The starting design was an antibody Fv against a metal-binding protein from Aliivibrio, or possibly one domain of it.

Target: MKQDIHGHVVLNMLLDTNVPLSYLALEEKIEAEFGSEVCFHTCSQQNLSLSELLEFLLSKRKIVEIESGLIANPDRICNH

Starting design: VH: QVQLVQSGAEVKKPGASVKVSCKGSGYGANKGSAHWVRQAPGQRLEWIGEILLALGVTYYNQKFKGRVTLTVDISASTAYMELSSLRSEDTAVYYCARTLLDERTDNDIYVWGQGTLVTVSS VL: DVVMTQSPLSLPVTPGEPASISCRSSQSVLLGNSNIFLNWYLQKPGQSPQLLIYGASYRASGVPDRFSGSGSGTDFTLKISRVEAEDVGVYYCMQNRHEPYTFGQGTKVEIK

Computed backbone of the complex, before any changes:
């Protein structure tokens, strides 16, 4: 059974590292914390792969891709 | 609630440039993205681009890349759009807009300025 | 660019009657199996646009429940169950799946 993870968890991982992360580095962090059988959801989306989640987050400007990797957009982080 | 006030109407000659300002006020005025959208007479709305207010990262409609520059002065809560090499086809109402800053992750363009008429005539 | 095509372009209505506006995109505006990047805006006479519907079917805050959106992929519909005088204006669909973001031609709703 896949563990279902809210996309804000990924946003928090990016914020907490304070450095840009590559896709592979992010995938490794997720596997270390949650295992290899994971899927993702947002308020409006379910059953996303990591790549689909990242495309959603990029399209909504919740994360930004720069030369050295992915970073969180500080203006789009949930503050609750 | 964020409110957006744009600079006044402009009349320009072909080949000139125009810079439209968009001042935000209210809670969250410095957060999220500023979008720019124009509407020429009798035409559909046309997205020009976006600037992320915290990061200054820009996204341009390729149609305007090279002629448009989006900037932000975060201390004044003001976004700017500069369009150069104006031609008569650039006559339009130019809107700034903001995404809604809230707790939900799926926000889209929500708050719009009053619009700025730019007229390009020889 | 993704072409957004609305029909009808002009929609005269009688208050109290239903109205329906179609929007078709030249490419899918889905991400994954359920995320839909399709918004509806209303521009009332003399005003700036205002958001009505996001994600094809979610009403923006303060939008009355007589407005509803539906559709998926490339075909979308905005319905007004009972048109009121304050609903007149130009309705635009807009996709934000693919850059550049694009709008439909607009549908002018007016009292006949």
């Amino acid at each position: 059974m896949k563990q279902d993870i809210h996309g804000h968890v990924v946003l928090n991982m990016l914020l907490d590292t304070n450095v840009p992360l590559s896709y592979l580095a992010l995938e490794e962090k997720i596997e270390a914390e949650f295992g290899s059988e994971v899927c993702f959801h947002t308020c409006s989306q379910q059953n996303l792969s990591l790549s689909e989640l990242l495309e959603f987050l990029l399209s909504k400007r919740k994360i930004v891709e720069i030369e050295s990797g992915l970073i969180a957009n500080p203006d789009r982080i949930c503050n609750h | 609630q964020v409110q957006l006030v744009q600079s006044g109407a402009e009349v320009k000659k072909p080949g000139a440039s125009v810079k439209v300002s968009c001042k935000g006020s209210g809670y969250g005025a410095n957060k999220g993205s500023a979008h720019w959208v124009r509407q020429a007479p009798g035409q559909r709305l046309e997205w020009i681009g976006e600037i992320l207010l915290a990061l200054g990262v820009t996204y341009y409609n390729q149609k305007f890349k090279g002629r448009v520059t989006l900037t932000v002065d975060i201390s004044a809560s003001t976004a700017y759009m500069e369009l150069s090499s104006l031609r008569s086809e650039d006559t339009a109402v130019y809107y700034c807009a903001r995404t809604l800053l809230d707790e939900r992750t799926d926000n889209d363009i929500y708050v719009w300025g009053q619009g700025t008429l730019v007229t390009v005539s020889s | 660019d993704v072409v957004m095509t609305q029909s009808p372009l002009s929609l005269p209505v009688t208050p109290g009657e239903p109205a329906s506006i179609s929007c078709r995109s030249s490419q899918s505006v889905l991400l994954g199996n359920s995320n839909i990047f399709l918004n509806w805006y209303l521009q009332k006479p003399g005003q700036s646009p205002q958001l009505l519907i996001y994600g094809a079917s979610y009403r923006a805050s303060g939008v009355p429940d007589r407005f509803s959106g539906s559709g998926s992929g490339t075909d979308f519909t905005l319905k007004i169950s009972r048109v009121e005088a304050e609903d007149v204006g130009v309705y635009y669909c807009m996709q934000n799946r693919h850059e550049p973001y694009t709008f439909g031609q607009g549908t002018k709703v007016e009292i006949k």

Every structure and binding verdict here came from prediction rather than measurement. Binder residues are marked HC (heavy chain) or LC (light chain) and numbered sequentially along each chain; unmarked residues are the target's.

The Fv met the target's charges with opposite ones: HC E50 and LC E99 paired with R61, HC D108 with K60, and LC R97 with E55. The first LC loop lay against Q45 and the helix bearing F56, while the first two HC loops covered V64 and N73 to D75. From the third HC loop, HC D106 hydrogen-bonded to S44.

## Variant 1

HC Y59→W left predicted binding about level. The larger ring kept the contact with R61 and reached V64, while HC L55 lost N73. The swap was not kept.

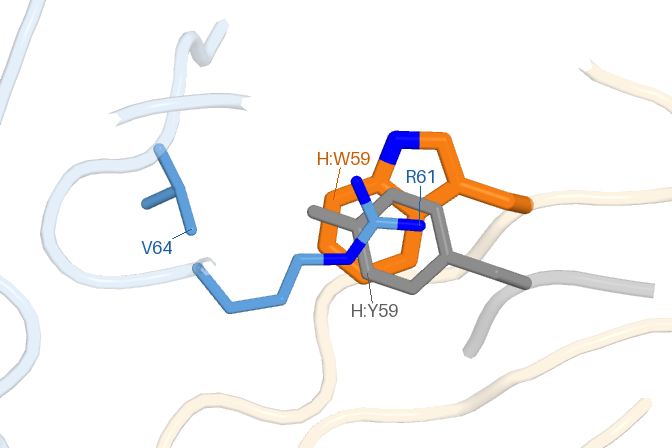
HC Y59→W beside R61 and V64, with the old side chain gray, the new one orange and target residues blue. Here and below, any dashes link polar atoms that lie close in one sampled model; the text goes by what most predictions agree on, which may be fewer bonds.

## Variant 2

Introduced together, HC T99→S, HC L100→N, HC E103→D and HC D106→E improved predicted binding and became the baseline. HC S99 hydrogen-bonded to R76, which HC N100 only grazed. HC E106 still bonded to S44 and added a backbone hydrogen bond to K60. New salt bridges joined HC D103 to K62 and HC D108 to R76. Better pairing with these basic residues probably helped, though no swap was isolated.

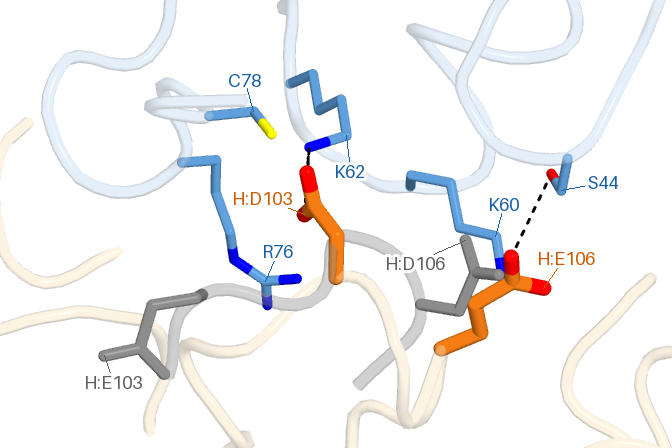
HC D106→E and HC E103→D with S44, K60, K62, R76 and C78, the old binder overlaid on the new pose.

## Variant 3

In the modelled complex, HC R104→E bound about as favorably as the baseline. Neither side chain made lasting contact with the target, which may be why reversing the charge mattered little. The arginine stayed.

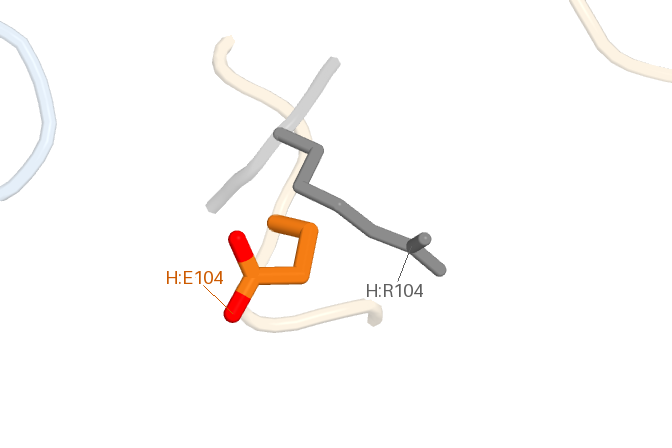
HC R104→E, with no target residue near enough to draw.

## Variant 4

HC K31→H, HC S33→D, HC L52→Y and LC N35→E were evaluated together, and the prediction was neutral. HC H31 bonded to the P74 backbone, HC Y52 spread onto N73, D75 and R76, and LC E35 paired with K60. However, HC D33 lost serine's hydrogen bond to R76, and packing elsewhere on R61, V64 and P74 fell away. Gains and losses may have cancelled, and the baseline stood.

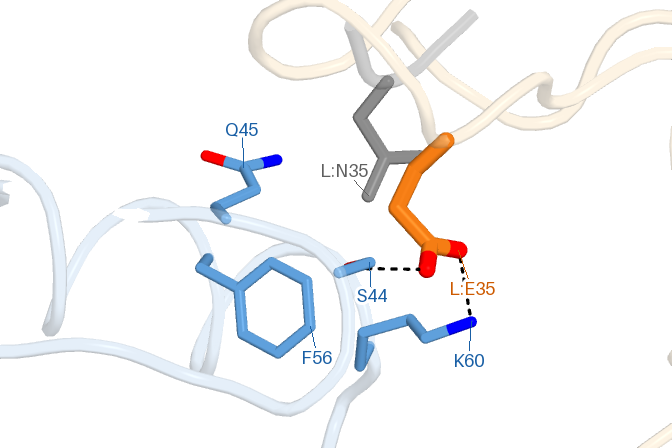
LC N35→E among S44, Q45, F56 and K60.

## Variant 5

LC F37→Q moved predicted binding upward and was carried forward. The ring had rested on S59 and K60, whereas glutamine only brushed K60. LC L31 shifted from E55 onto S59 and K60, and LC N33 gained a backbone hydrogen bond to Q45, although HC E106 lost its own to K60. Removing the bulky ring may have let the loop settle better.

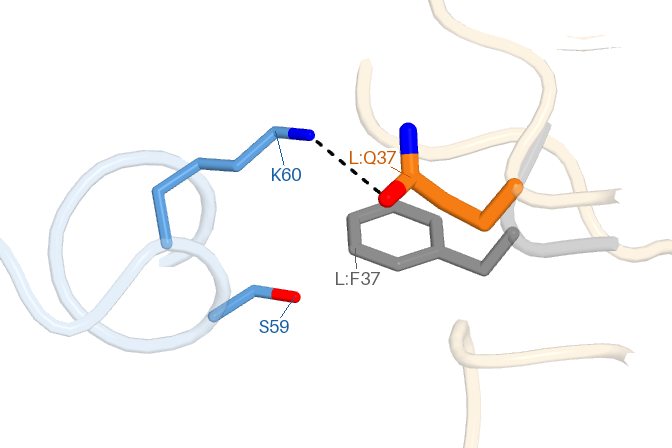
LC F37→Q beside S59 and K60.

## Variant 6

Added to this binder, HC R104→E and LC H98→E were a neutral change for predicted binding. Neither position engaged the target steadily before or after, so the added acids had no evident partner. Both were dropped.

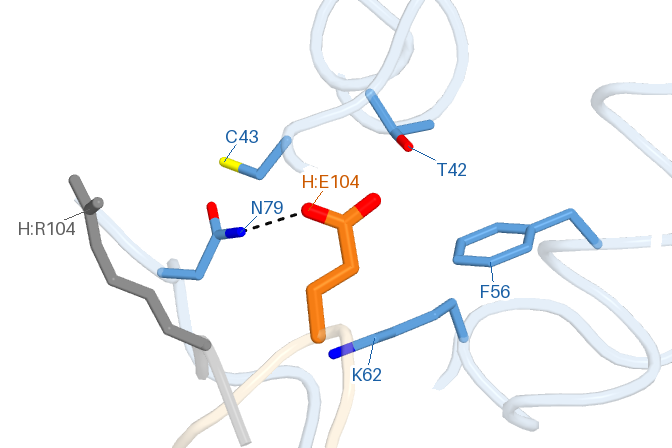
HC R104→E with T42, C43, F56, K62 and N79.

## Variant 7

The variant with HC Y59→R and LC N35→Y was modelled to bind less favorably than the baseline and was set aside. HC R59 put a positive charge beside R61, where tyrosine had packed. LC Y35 traded hydrogen bonds with S44 and Q45 for bonding and packing with K60. Repulsion, the lost bonds or both could explain the decline.

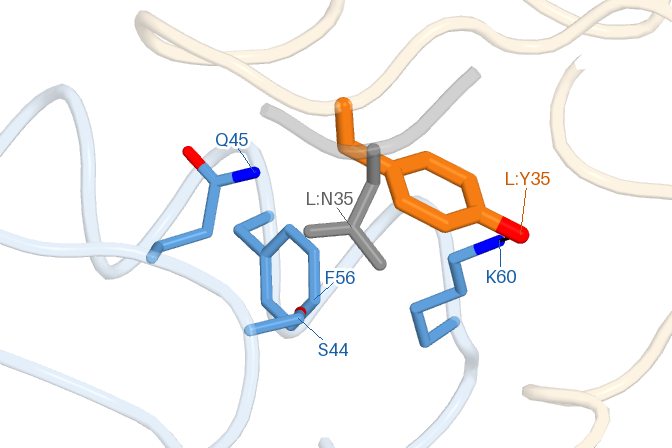
LC N35→Y among S44, Q45, F56 and K60.

## Variant 8

For HC S99→T, HC D103→E, LC N33→Q and LC R97→L, the computed call was neutral. HC T99 skimmed R76 as serine had, HC E103 paired with K62, and LC Q33 added packing on Q45 and Q46. Possibly offsetting this, LC L97 gave up the E55 salt bridge and LC S34 lost its bond to Q45. None was kept.

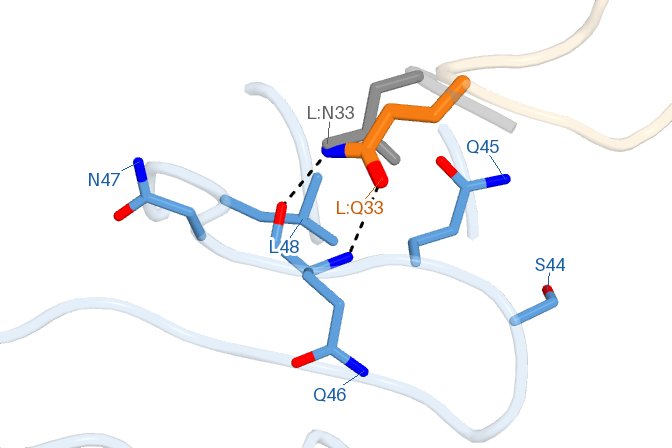
LC N33→Q along the stretch from S44 to L48.

## Variant 9

HC D103→E and LC R97→L, now by themselves, moved predicted binding in neither direction. HC E103 lay against C78 without the K62 salt bridge, and LC L97 again could not pair with E55. That pairing appeared dispensable, but the baseline was unchanged.

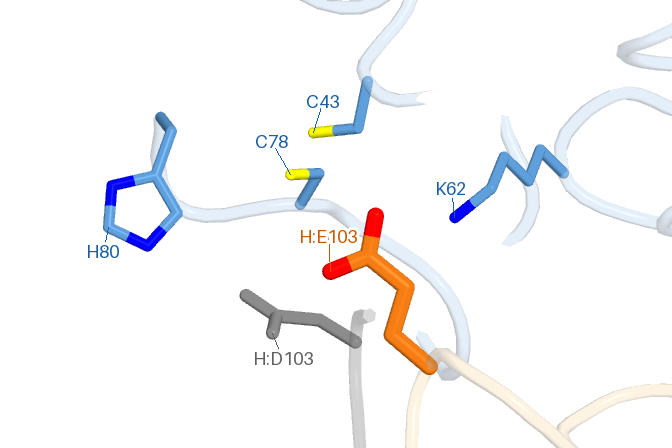
HC D103→E near C43, K62, C78 and H80.

## Variant 10

Introduced as a pair, HC L101→I and LC S34→R were neutral for predicted binding and were not retained. HC I101, like leucine, hardly reached D75. LC R34 replaced serine's hydrogen bonds to Q45 and the S44 backbone with packing against Q45, apparently a tolerable exchange.

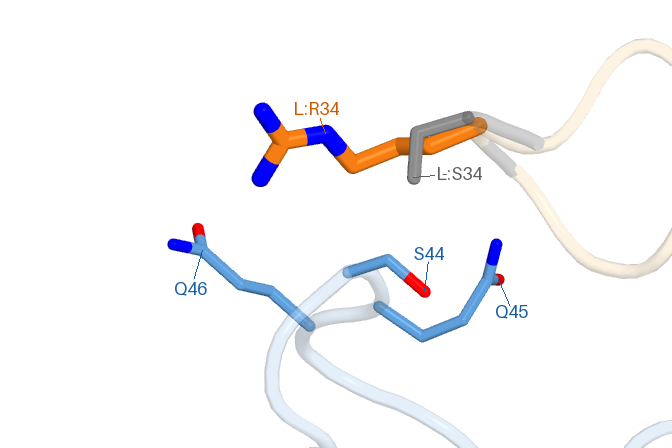
LC S34→R beside S44, Q45 and Q46.

## Variant 11

With HC Y59→H and LC N33→S, modelled binding was less favorable than the baseline's, and both were discarded. HC H59 still lay against R61, but the shorter LC S33 lost the hydrogen bond to the Q46 backbone. LC N35 also switched from S44 and Q45 to K60. A looser hold on this target loop was a plausible cause, though the histidine may have contributed.

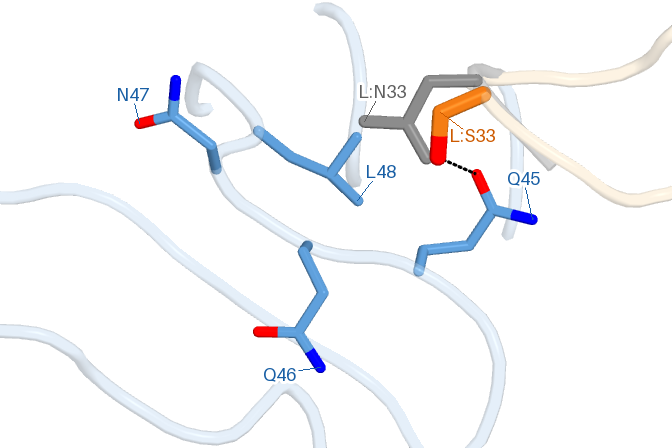
LC N33→S with Q45, Q46, N47 and L48.

## Variant 12

HC I109→T and LC N96→D were assessed together, and the prediction was favorable, setting a new baseline. Neither new side chain held the target, and of the old ones only LC N96 had grazed it, at S59. Elsewhere, HC L101 gained contact with R76 and HC E106 with T42 and C43, while other contacts lapsed, including HC L55 with I71. The benefit seemed indirect, and the contacts did not establish its source.

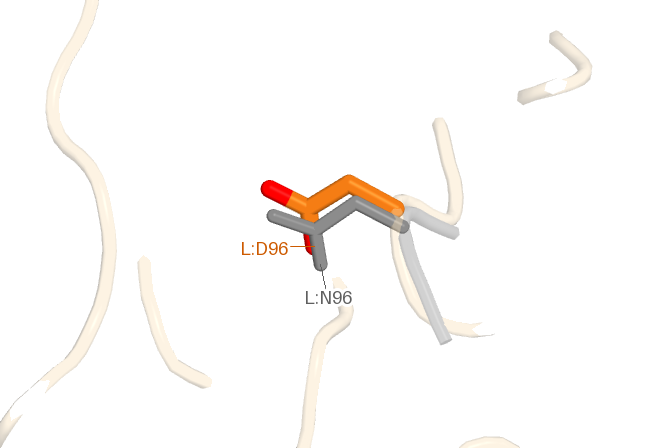
LC N96→D, with no target residue within drawing range.

## Variant 13

LC R97→L and LC E99→T left predicted binding roughly where it was and were not adopted. The salt bridges to E55 and R61 disappeared, while HC L55 regained I71. These LC charge pairs may have been worth little, as often happens when water competes for the charges.

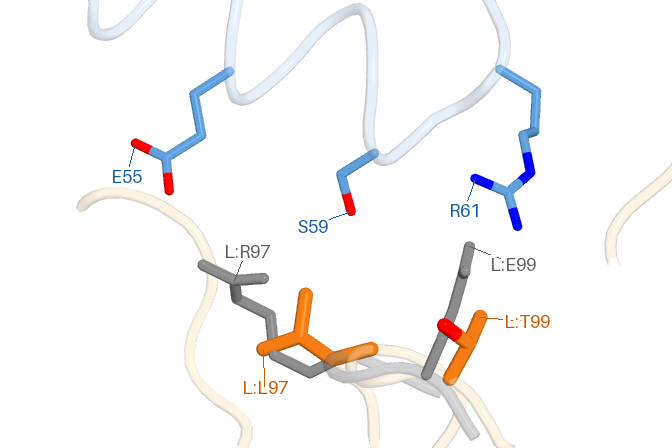
LC R97→L and LC E99→T with E55, S59 and R61.

## Variant 14

Placed in the baseline, HC A54→L and HC D103→E made a neutral change to predicted binding. HC L54 still touched P74 and D75 but lost the backbone hydrogen bond to D75, and HC E103 met C78 as aspartate had. The larger side chains found no new partners and were not kept.

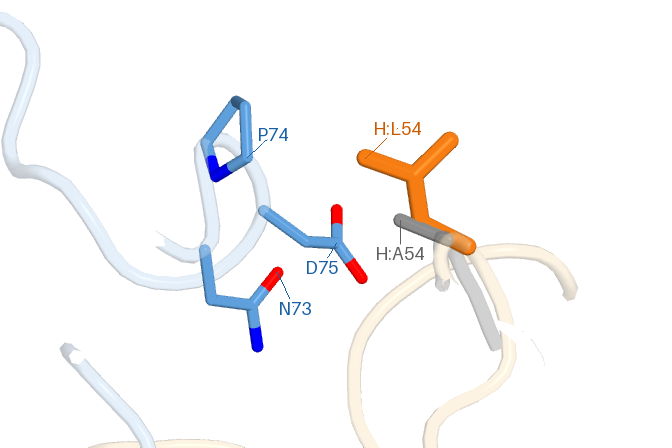
HC A54→L beside N73, P74 and D75.

## Variant 15

In the computed complex, the variant with HC N100→Y and HC N107→Q bound more favorably than the baseline and replaced it. Before and after, these positions only brushed R76 and K60, respectively. However, HC D108 gained a salt bridge to K60, LC N35 moved its hydrogen bond from K60 to S44, and HC L55 recovered I71. The swaps may have acted through loop shape.

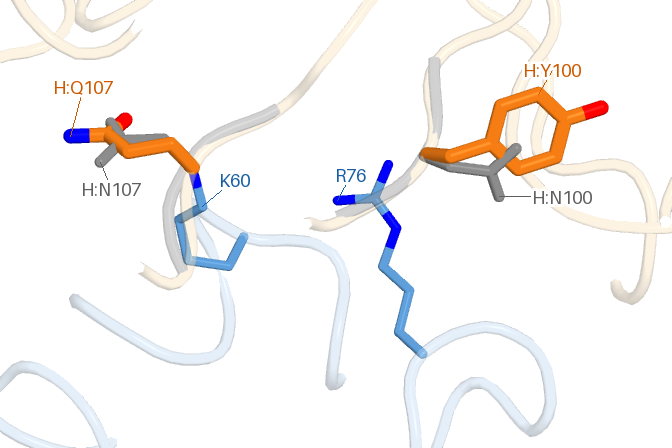
HC N107→Q and HC N100→Y with K60 and R76.

## The final design

Variant 15 was the best overall, with far better predicted binding than the start and a confidently modelled interface. It carried HC T99→S, HC L100→Y, HC E103→D, HC D106→E, HC N107→Q, HC I109→T, LC F37→Q and LC N96→D.

Final design: VH: QVQLVQSGAEVKKPGASVKVSCKGSGYGANKGSAHWVRQAPGQRLEWIGEILLALGVTYYNQKFKGRVTLTVDISASTAYMELSSLRSEDTAVYYCARSYLDDRTEQDTYVWGQGTLVTVSS VL: DVVMTQSPLSLPVTPGEPASISCRSSQSVLLGNSNIQLNWYLQKPGQSPQLLIYGASYRASGVPDRFSGSGSGTDFTLKISRVEAEDVGVYYCMQDRHEPYTFGQGTKVEIK

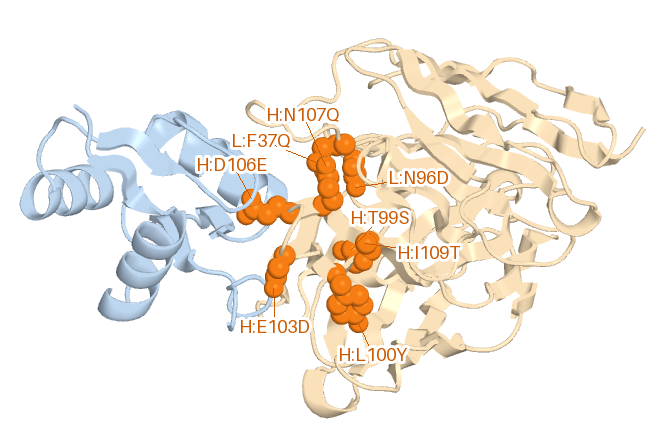
The final complex, with the target pale blue, the binder pale orange and side chains that differ from the start as orange spheres.

## What this target wants

The predictions favored acids facing the target's basic residues: HC E50 at R61, HC D108 at K60 and R76, and HC E106 at K62, where it also bonded along T42 to S44. Nonpolar packing came from HC L52 and HC Y59 on R61, HC L55 around V64 and P74, and LC L31 on the helix. Polar LC N33, LC S34 and LC N35 held S44 to Q46. Glutamine over phenylalanine at LC 37 was the only gain traced to a single swap.

The predictions argued against a positive charge beside R61 and against losing LC N35's bonds to S44 and Q45, though both warnings came from paired swaps. Extra bulk in the second HC loop brought no clear gain, and the LC salt bridges to E55 and R61 seemed expendable. The models instead favored changes in and around the third HC loop that accompanied fuller pairing of its acids, even where the swapped residues scarcely met the target.